Mutating a nanobody against a four-helix bundle protein

The target was a four-helix bundle protein from Bacteroidota.

Target sequence: MEKNNIFNEKIFNFEDRLVRFAGECILFTRSLNKSYENEYYKNQIIRSSGSSSFNFGEAQGTITDKDFIIKVSMVVKELKESRNSLKILNYIKEGDENQRILMLNETEELIAIASKMIINKQ

Starting nanobody, numbered sequentially rather than by an antibody scheme: EVKLVESGGGLVQPGGSLRLSCAASGFDFGLYLMGWYRQTPGKQRDLVADIGFLGGTLYGDSVKGRFTISRDNTKNTVYLQMNSLKPEDTAVYYCAANRGLSSSFQYWGQGTQVTVSS

The predicted pose of the binder on its target:
Amino acid sequence: MEKNNIFNEKIFNFEDRLVRFAGECILFTRSLNKSYENEYYKNQIIRSSGSSSFNFGEAQGTITDKDFIIKVSMVVKELKESRNSLKILNYIKEGDENQRILMLNETEELIAIASKMIINKQ
Amino acid sequence: EVKLVESGGGLVQPGGSLRLSCAASGFDFGLYLMGWYRQTPGKQRDLVADIGFLGGTLYGDSVKGRFTISRDNTKNTVYLQMNSLKPEDTAVYYCAANRGLSSSFQYWGQGTQVTVSS
């Protein structure tokens, strides 16, 4: 039994993409040298990237457009926090440069998708 | 030019093992999400496994515990170790690649046939 239509299929793919992003963030942070600043930004990225997927999971269970917008706005907020943590690590050149750039690029794309979902509900 | 070349397919008895390889060229392999899909006649391609550029793996439900995806970034190669093969695993196996973390795979190989039969 499928509770999805074409639109719901796209939304479920977005959740998987958020989960993959959060998981790859965790794997990236394992490659960082131990230091106070790296441990701090590890914790921030793990929290924010994971929370983006949690909030989107909740958004799919909402009944009203208003509640959906609230939850997806939290997804955008958490992704923007993840983006800035990655920008800071990029500024101090921690980890592999190409991996940082790809993760930053993915964060931008995820923000754009989530923001479009909000616009389309208004 | 991006190339993905699968090898290692063949005929194997039920319960047997095969190891598929996909040699990649024309892109920075260490930055690509790599995957294995399979297709039987008349059906759509199904995800078998994929592996992120940092090594995280996902598996289709029907192959969990039997198949292992891995990658060797020094050889630009992704592998699929297939154990405990069943007749239901008979399919053409395709290597797929996409830059970054999206599983909207842009590049595909030509496929290699795996046949599980007595």
């Amino acid at each position: 039994m499928e509770k999805n239509n074409i639109f719901n299929e796209k939304i479920f793919n977005f959740e998987d993409r958020l989960v993959r992003f959060a998981g790859e963030c965790i794997l990236f942070t394992r490659s960082l040298n131990k230091s106070y600043e790296n441990e701090y930004y590890k914790n921030q990225i793990i929290r924010s990237s994971g929370s983006s997927s949690f909030n989107f999971g909740e958004a799919q269970g909402t009944i009203t457009d208003k509640d959906f917008i609230i939850k997806v706005s939290m997804v955008v907020k958490e992704l923007k926090e993840s983006r800035n943590s990655l920008k800071i690590l990029n500024y101090i050149k921690e980890g592999d440069e190409n991996q940082r750039i790809l993760m930053l690029n993915e964060t931008e794309e995820l923000i754009a998708i989530a923001s479009k979902m909000i616009i389309n509900k208004q | 030019e991006v190339k993905l070349v699968e090898s290692g397919g063949g005929l194997v008895q039920p319960g047997g093992s095969l190891r598929l390889s996909c040699a990649a060229s024309g892109f920075d392999f260490g930055l690509y999400l790599m995957g294995w899909y399979r297709q039987t006649p008349g059906k759509q391609r199904d995800l078998v496994a994929d592996i992120g550029f940092l090594g995280g793996t996902l598996y289709g439900d029907s192959v969990k515990g039997r198949f292992t995806i891995s990658r060797d970034n020094t050889k630009n190669t992704v592998y699929l170790q297939m154990n405990s093969l069943k007749p239901e695993d008979t399919a053409v196996y395709y290597c797929a690649a996409n830059r970054g973390l999206s599983s909207s795979f842009q590049y595909w190989g030509q496929g290699t046939q795996v046949t599980v039969s007595s």

All the structures and binding effects described here were predicted by computer, and none was measured at the bench.

1. The first round made S102Y in the binder's CDR3, where the serine only grazed the target's Arg17. Set against the starting design, which served as the reference, the variant's predicted binding was far inferior. It had no reliable placement on the target, so there were no new contacts to read. Possibly this part of the loop lacked room for an aromatic ring.

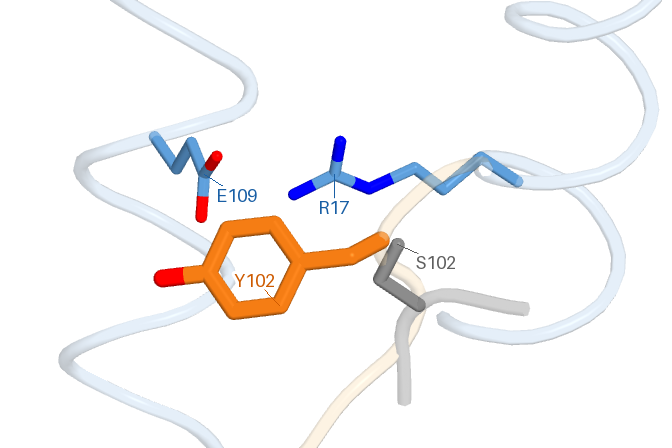
S102Y is overlaid on the reference pose, with the old side chain gray, the new one orange and the target's Arg17 and Glu109 blue. Throughout, dashed lines are the polar contacts of just the one model drawn; the text goes by what most predictions agree on, which may be fewer bonds.

2. F53H changed a CDR2 phenylalanine that rested against the target's Gln99 and Leu102. The mutation made for a much worse binder in the prediction, and no convincing complex emerged. Histidine kept a ring but was smaller and more polar, and probably made a poor partner for the hydrophobic Leu102.

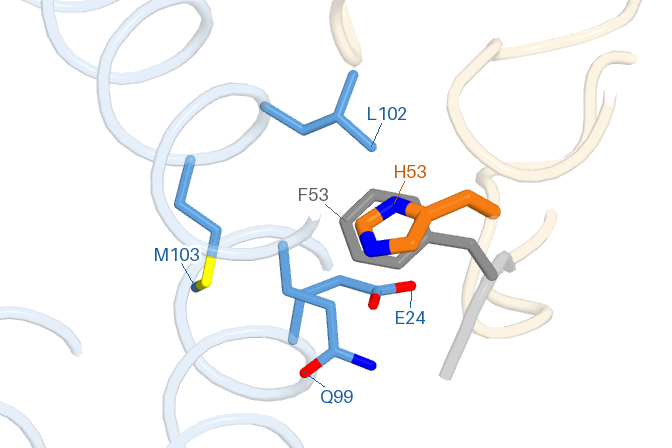
F53H is shown with the target's Glu24, Gln99, Leu102 and Met103.

3. L54Y altered the next CDR2 residue, a leucine that lay against the target's Glu24, Leu27, Phe28 and Gln99 and made a backbone hydrogen bond to Glu24. Judged against the reference, the variant's computed hold was far looser, with no dependable binding position. The leucine apparently fitted this partly hydrophobic patch in a way that a longer, rigid tyrosine could not.

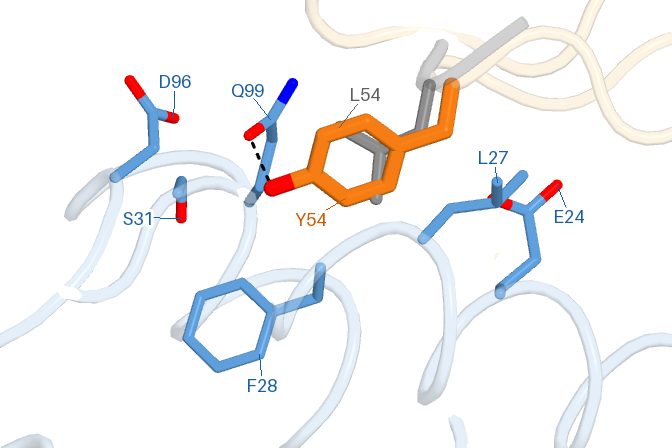
L54Y appears with target residues including Glu24, Leu27, Phe28 and Gln99.

4. F53W returned to the CDR2 phenylalanine that touched the target's Gln99 and Leu102. Once it was introduced, the nanobody became a tighter predicted binder, and this variant became the reference. Trp53 covered the target's Leu102, Met103 and Glu106 and made a backbone hydrogen bond to Glu24. The binder also shifted: its Ser102 settled against the target's Arg17, while its Leu31 lost contact with Asn98 and its Arg99 with Leu102. The broader ring probably buried enough hydrophobic surface to outweigh those losses.

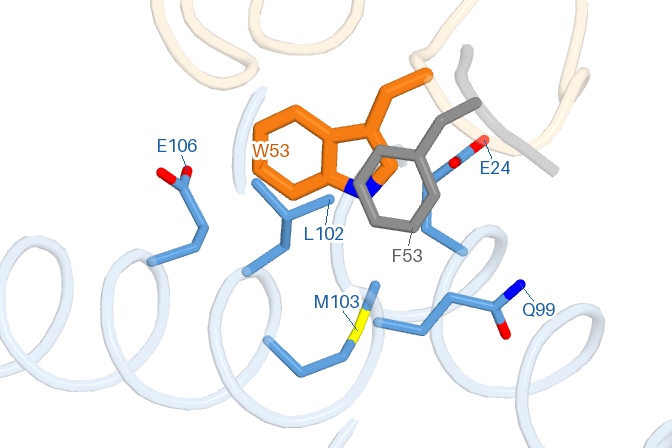
F53W is drawn with the target's Glu24, Gln99, Leu102, Met103 and Glu106.

5. D50T replaced the CDR2 aspartate that formed a salt bridge with the target's Arg20. This amounted to a large downgrade in predicted binding, and the variant could not be placed with confidence. A neutral threonine could not balance the arginine's positive charge, which suggested that the salt bridge helped anchor the complex.

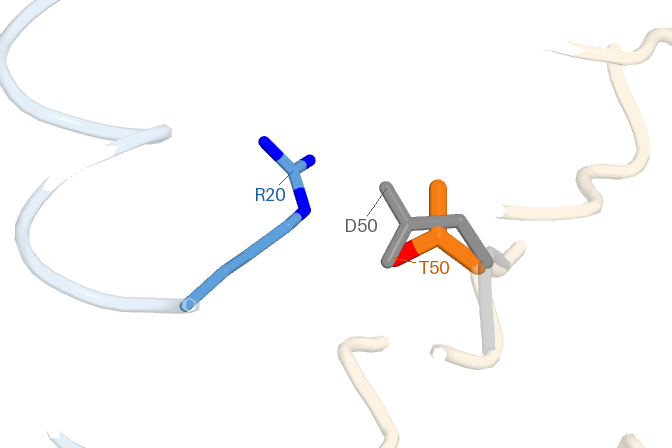
D50T is superimposed on the reference pose beside the target's Arg20.

6. L58R changed a CDR2 leucine that leaned on the same target residue, Arg20. The modeling suggested that the mutation greatly loosened binding relative to the reference, and it yielded no trustworthy arrangement of the two proteins. A likely reason was that a nonpolar neighbor of Arg20 had become a positive one that would repel it.

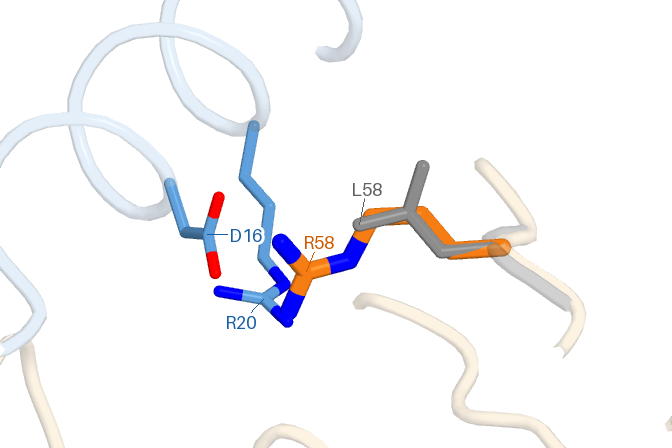
L58R is laid onto the reference pose with the target's Asp16 and Arg20.

7. L31Y moved to CDR1, where the leucine touched the target's Leu102. Set against the reference, the variant's predicted binding was about the same, and the mutation was not kept. Tyr31 lay against Leu102 too, so the position seemed to have room for a ring that simply did the leucine's job.

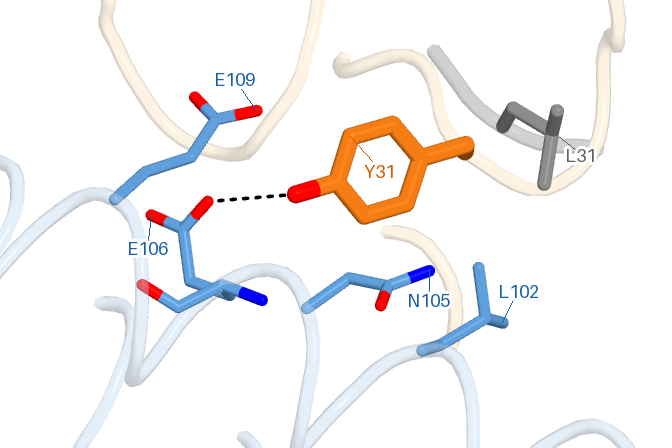
L31Y is shown with the target's Leu102, Asn105, Glu106 and Glu109.

8. L101I+S103D changed two CDR3 residues. Leu101 nestled among the target's Arg20, Phe21, Glu24 and Glu106, with a backbone hydrogen bond to Arg20, while Ser103 just brushed the target's Asn13 and Arg20. Together the mutations made for a far worse predicted binder, with no credible complex. Isoleucine's branch next to the backbone might have spoiled the fit, or the new negative charge might have been unwelcome, but the round could not separate these possibilities.

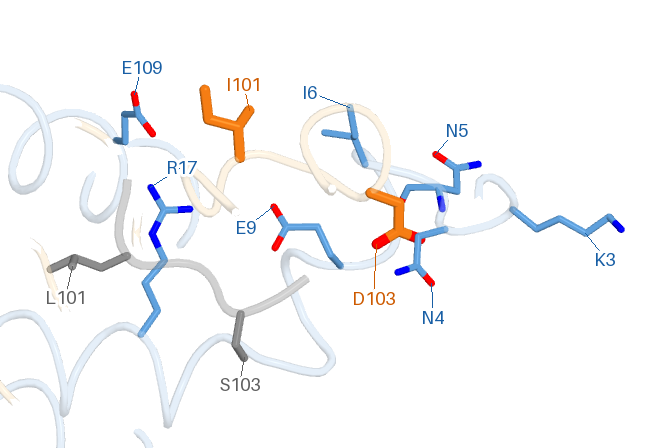
L101I+S103D is overlaid on the reference pose, with target residues including Ile6, Glu9, Arg17 and Glu109.

9. S104L replaced a CDR3 serine that was hydrogen-bonded to the target's Asn13. The variant's modeled hold was neither firmer nor looser, and the reference stood. Leu104 only skimmed the target's Glu9 and Asn13. Since the hydrogen bond disappeared at no evident cost, it had probably contributed little.

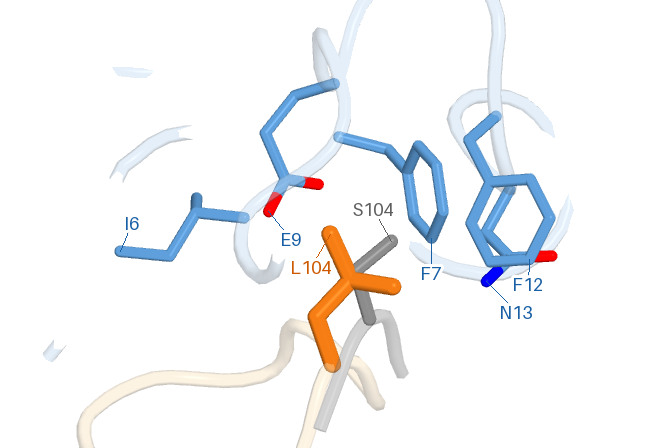
S104L appears with the target's Ile6, Phe7, Glu9, Phe12 and Asn13.

10. L101R changed only the CDR3 leucine that sat among the target's Arg20, Phe21, Glu24 and Glu106. With this mutation, the nanobody became a much weaker predicted binder and had no well-defined position on the target. Although the glutamates offered possible partners for an arginine, the site seemed to prefer a compact, nonpolar side chain beside Phe21 and the positive Arg20.

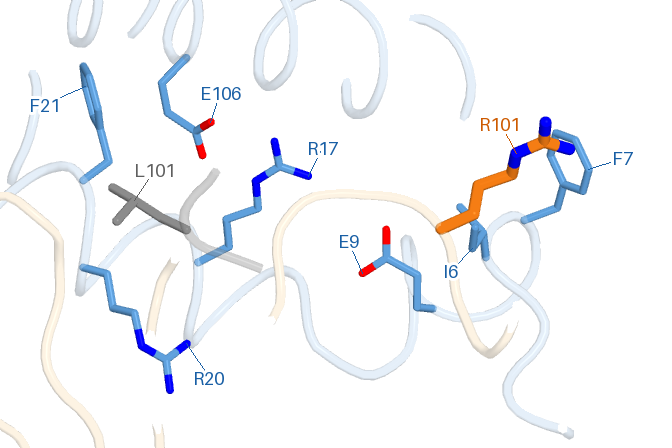
L101R is placed on the reference pose, with target residues including Arg17, Arg20, Phe21 and Glu106.

11. L54A+S103G shortened two side chains. Leu54 in CDR2 contacted the target's Glu24, Leu27, Phe28 and Gln99, whereas Ser103 in CDR3 hardly reached its Asn13 and Arg20. The pair was a severe downgrade to computed binding and left the binder's placement uncertain. Alanine would have left much of the leucine's space empty, a plausible cause, though this round alone could not assign the loss to either mutation.

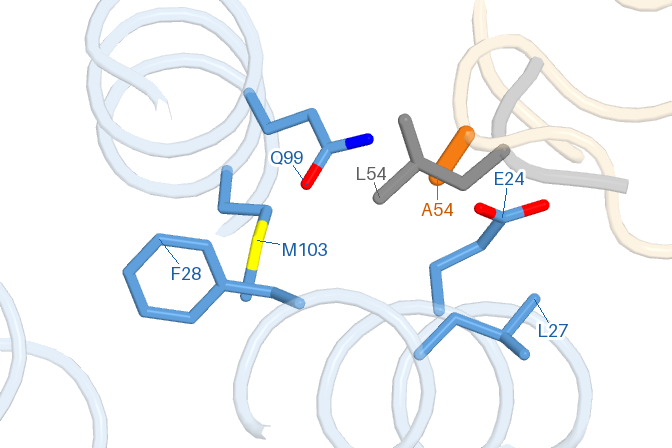
L54A is drawn with the target's Glu24, Leu27, Phe28, Gln99 and Met103.

12. L54R put arginine in place of that CDR2 leucine, next to the target's Glu24, Leu27, Phe28 and Gln99. The prediction suggested much looser binding than the reference, with no reliable contacts to inspect. Burying a charge against Leu27 and Phe28 was probably costly, even with Glu24 nearby. Taken with the tyrosine and alanine variants, this pointed to a need for both leucine's size and its hydrophobicity.

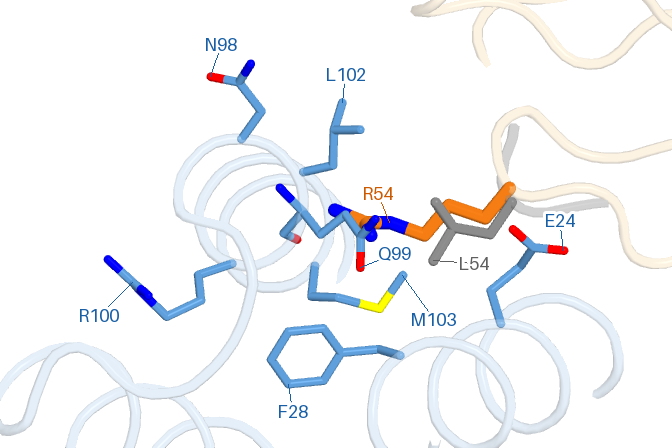
L54R is overlaid on the reference pose, with target residues including Glu24, Phe28, Gln99 and Met103.

13. S104K revisited the CDR3 serine that made a hydrogen bond with the target's Asn13. When the variant was set against the reference, their predicted binding was essentially indistinguishable, and the serine stayed. Lys104 found no lasting partner on the target. As with leucine, the result suggested a tolerant position at the rim of the interface.

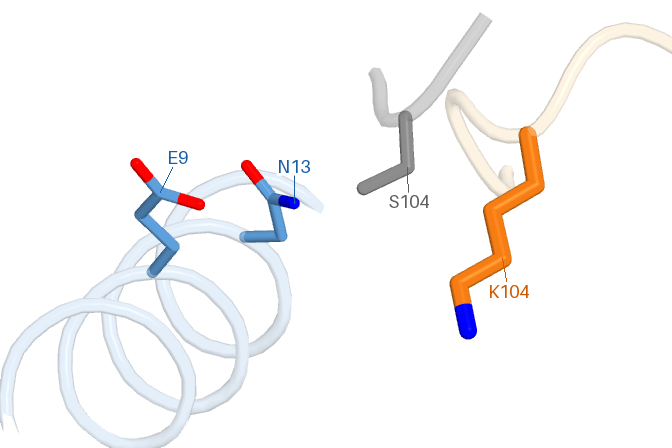
S104K is shown with the target's Glu9 and Asn13.

14. G52N added a side chain to a CDR2 glycine that lightly touched the target's Glu24. It made for a far worse binder in the modeling, which gave no convincing bound arrangement. The binder's neighboring Trp53 and Leu54 both made backbone hydrogen bonds to Glu24, so asparagine may have crowded that close approach or disturbed a loop shape that depended on glycine.

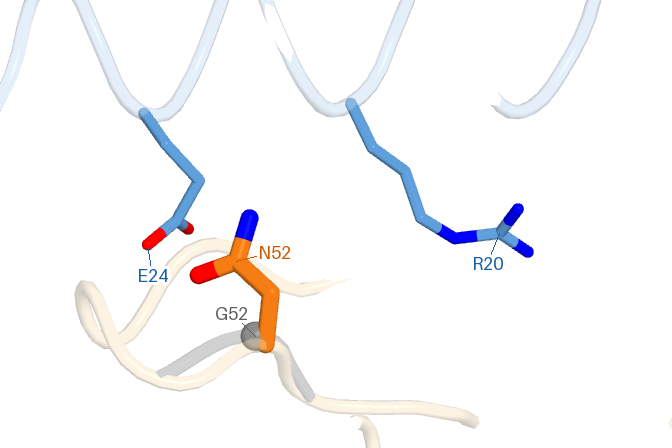
G52N is superimposed on the reference pose with the target's Arg20 and Glu24.

15. L101G removed the CDR3 side chain that lay against the target's Arg20, Phe21, Glu24 and Glu106. Judged against the reference, the variant's predicted grip was much looser, and its position could not be pinned down. Glycine presumably left a gap and made the loop more flexible. Like the isoleucine and arginine variants, it was consistent with a site closely matched to leucine.

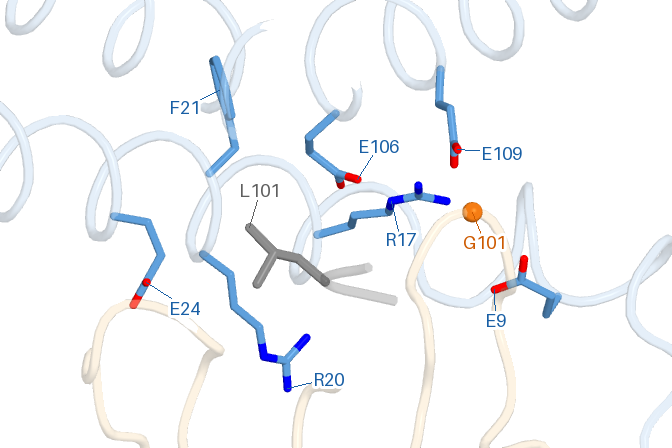
L101G is laid onto the reference pose, with target residues including Arg20, Phe21, Glu24 and Glu106.

16. S103G+S104N changed adjacent CDR3 serines, the first grazing the target's Asn13 and Arg20 and the second hydrogen-bonded to Asn13. Once both were introduced, the nanobody became a tighter predicted binder, and the pair joined Trp53 in the reference. Gly103 only brushed the target's Arg20, and Asn104 its Glu9 and Lys10, while the binder's Leu58 gained a contact with the target's Asp16. These modest changes did not clearly explain the gain, and neither mutation could be credited alone. The result did, however, make L54A the likelier cause of the loss in round 11.

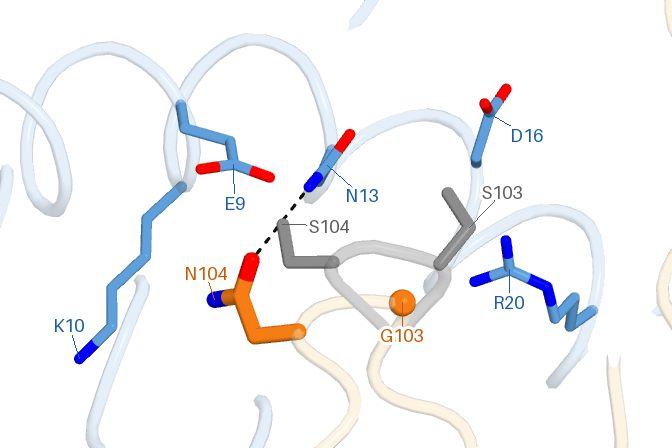
S103G+S104N appears with the target's Glu9, Lys10, Asn13, Asp16 and Arg20.

17. L31N replaced the CDR1 leucine that rested on the target's Leu102. It proved an upgrade to predicted binding and was carried into the reference. Asn31 kept the contact with Leu102 and added a hydrogen bond to the target's Asn98. An amide of roughly leucine's size could apparently serve both neighbors, whereas tyrosine had only preserved the existing contact.

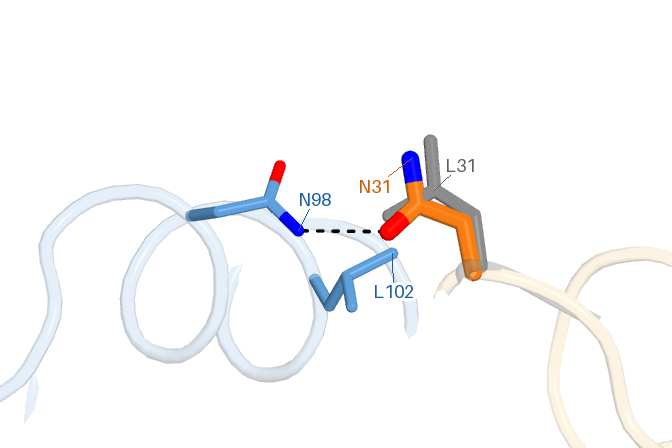
L31N is drawn with the target's Asn98 and Leu102.

18. D50F+G55D changed two CDR2 residues: Asp50, salt-bridged to the target's Arg20, and Gly55, in faint contact with the target's Glu24 and Leu27. The modeled complex suggested that the pair greatly loosened binding, so the reference was retained. The binder sat differently, with Phe50 against the target's Leu102 and Asp55 just reaching its Glu106 and Glu109. Loss of the salt bridge was a likely cause, as with D50T, but a new negative charge near Glu24 could also have contributed.

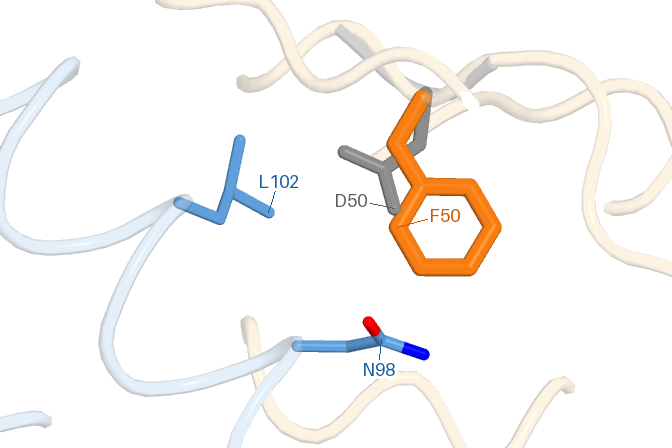
D50F is shown with the target's Asn98 and Leu102, with the reference binder laid onto the variant's pose.

The best design overall was the one from round 17, carrying L31N+F53W+S103G+S104N. Its predicted binding was far better than that of the starting nanobody, although the modeled interface warranted only moderate confidence.

Final sequence: EVKLVESGGGLVQPGGSLRLSCAASGFDFGNYLMGWYRQTPGKQRDLVADIGWLGGTLYGDSVKGRFTISRDNTKNTVYLQMNSLKPEDTAVYYCAANRGLSGNFQYWGQGTQVTVSS

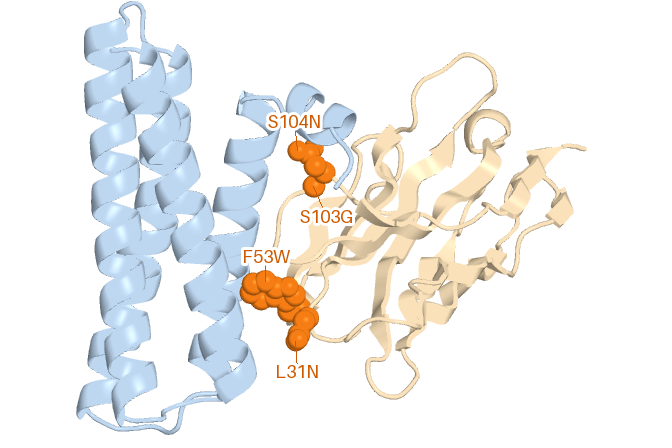
The whole final complex is shown with the target pale blue, the binder pale orange and the side chains that differ from the start as orange spheres.

What the predictions favored on this mostly helical site was close nonpolar packing around the target's Arg20 and Glu24. Arg20 called for a negative partner, the binder's Asp50, with Leu33, Leu58 and Leu101 lying against it. Glu24 took backbone hydrogen bonds from the binder's Trp53, Leu54 and Gly56, and glycine was preferred nearby at position 52. The best side chains tried were a large aromatic at binder position 53, covering the target's Leu102 and Met103, a leucine at 54 for its Leu27 and Phe28, and a leucine at 101 for its Phe21.

Toward the edges, the predictions favored small or polar residues. The binder's Asn31 hydrogen-bonded to the target's Asn98, and its Ser102 lay against Arg17. Gly103 and Asn104 helped as a pair, and in the final model Asn104 made a hydrogen bond to Glu9 in a target loop, though position 104 had also tolerated leucine and lysine.

The changes to avoid in the binder, by these predictions, were removing the acid at 50, placing arginine at 54, 58 or 101, adding bulk at 52, 54 or 102, and trading the hydrophobic side chains at 53, 101 and probably 54 for smaller ones.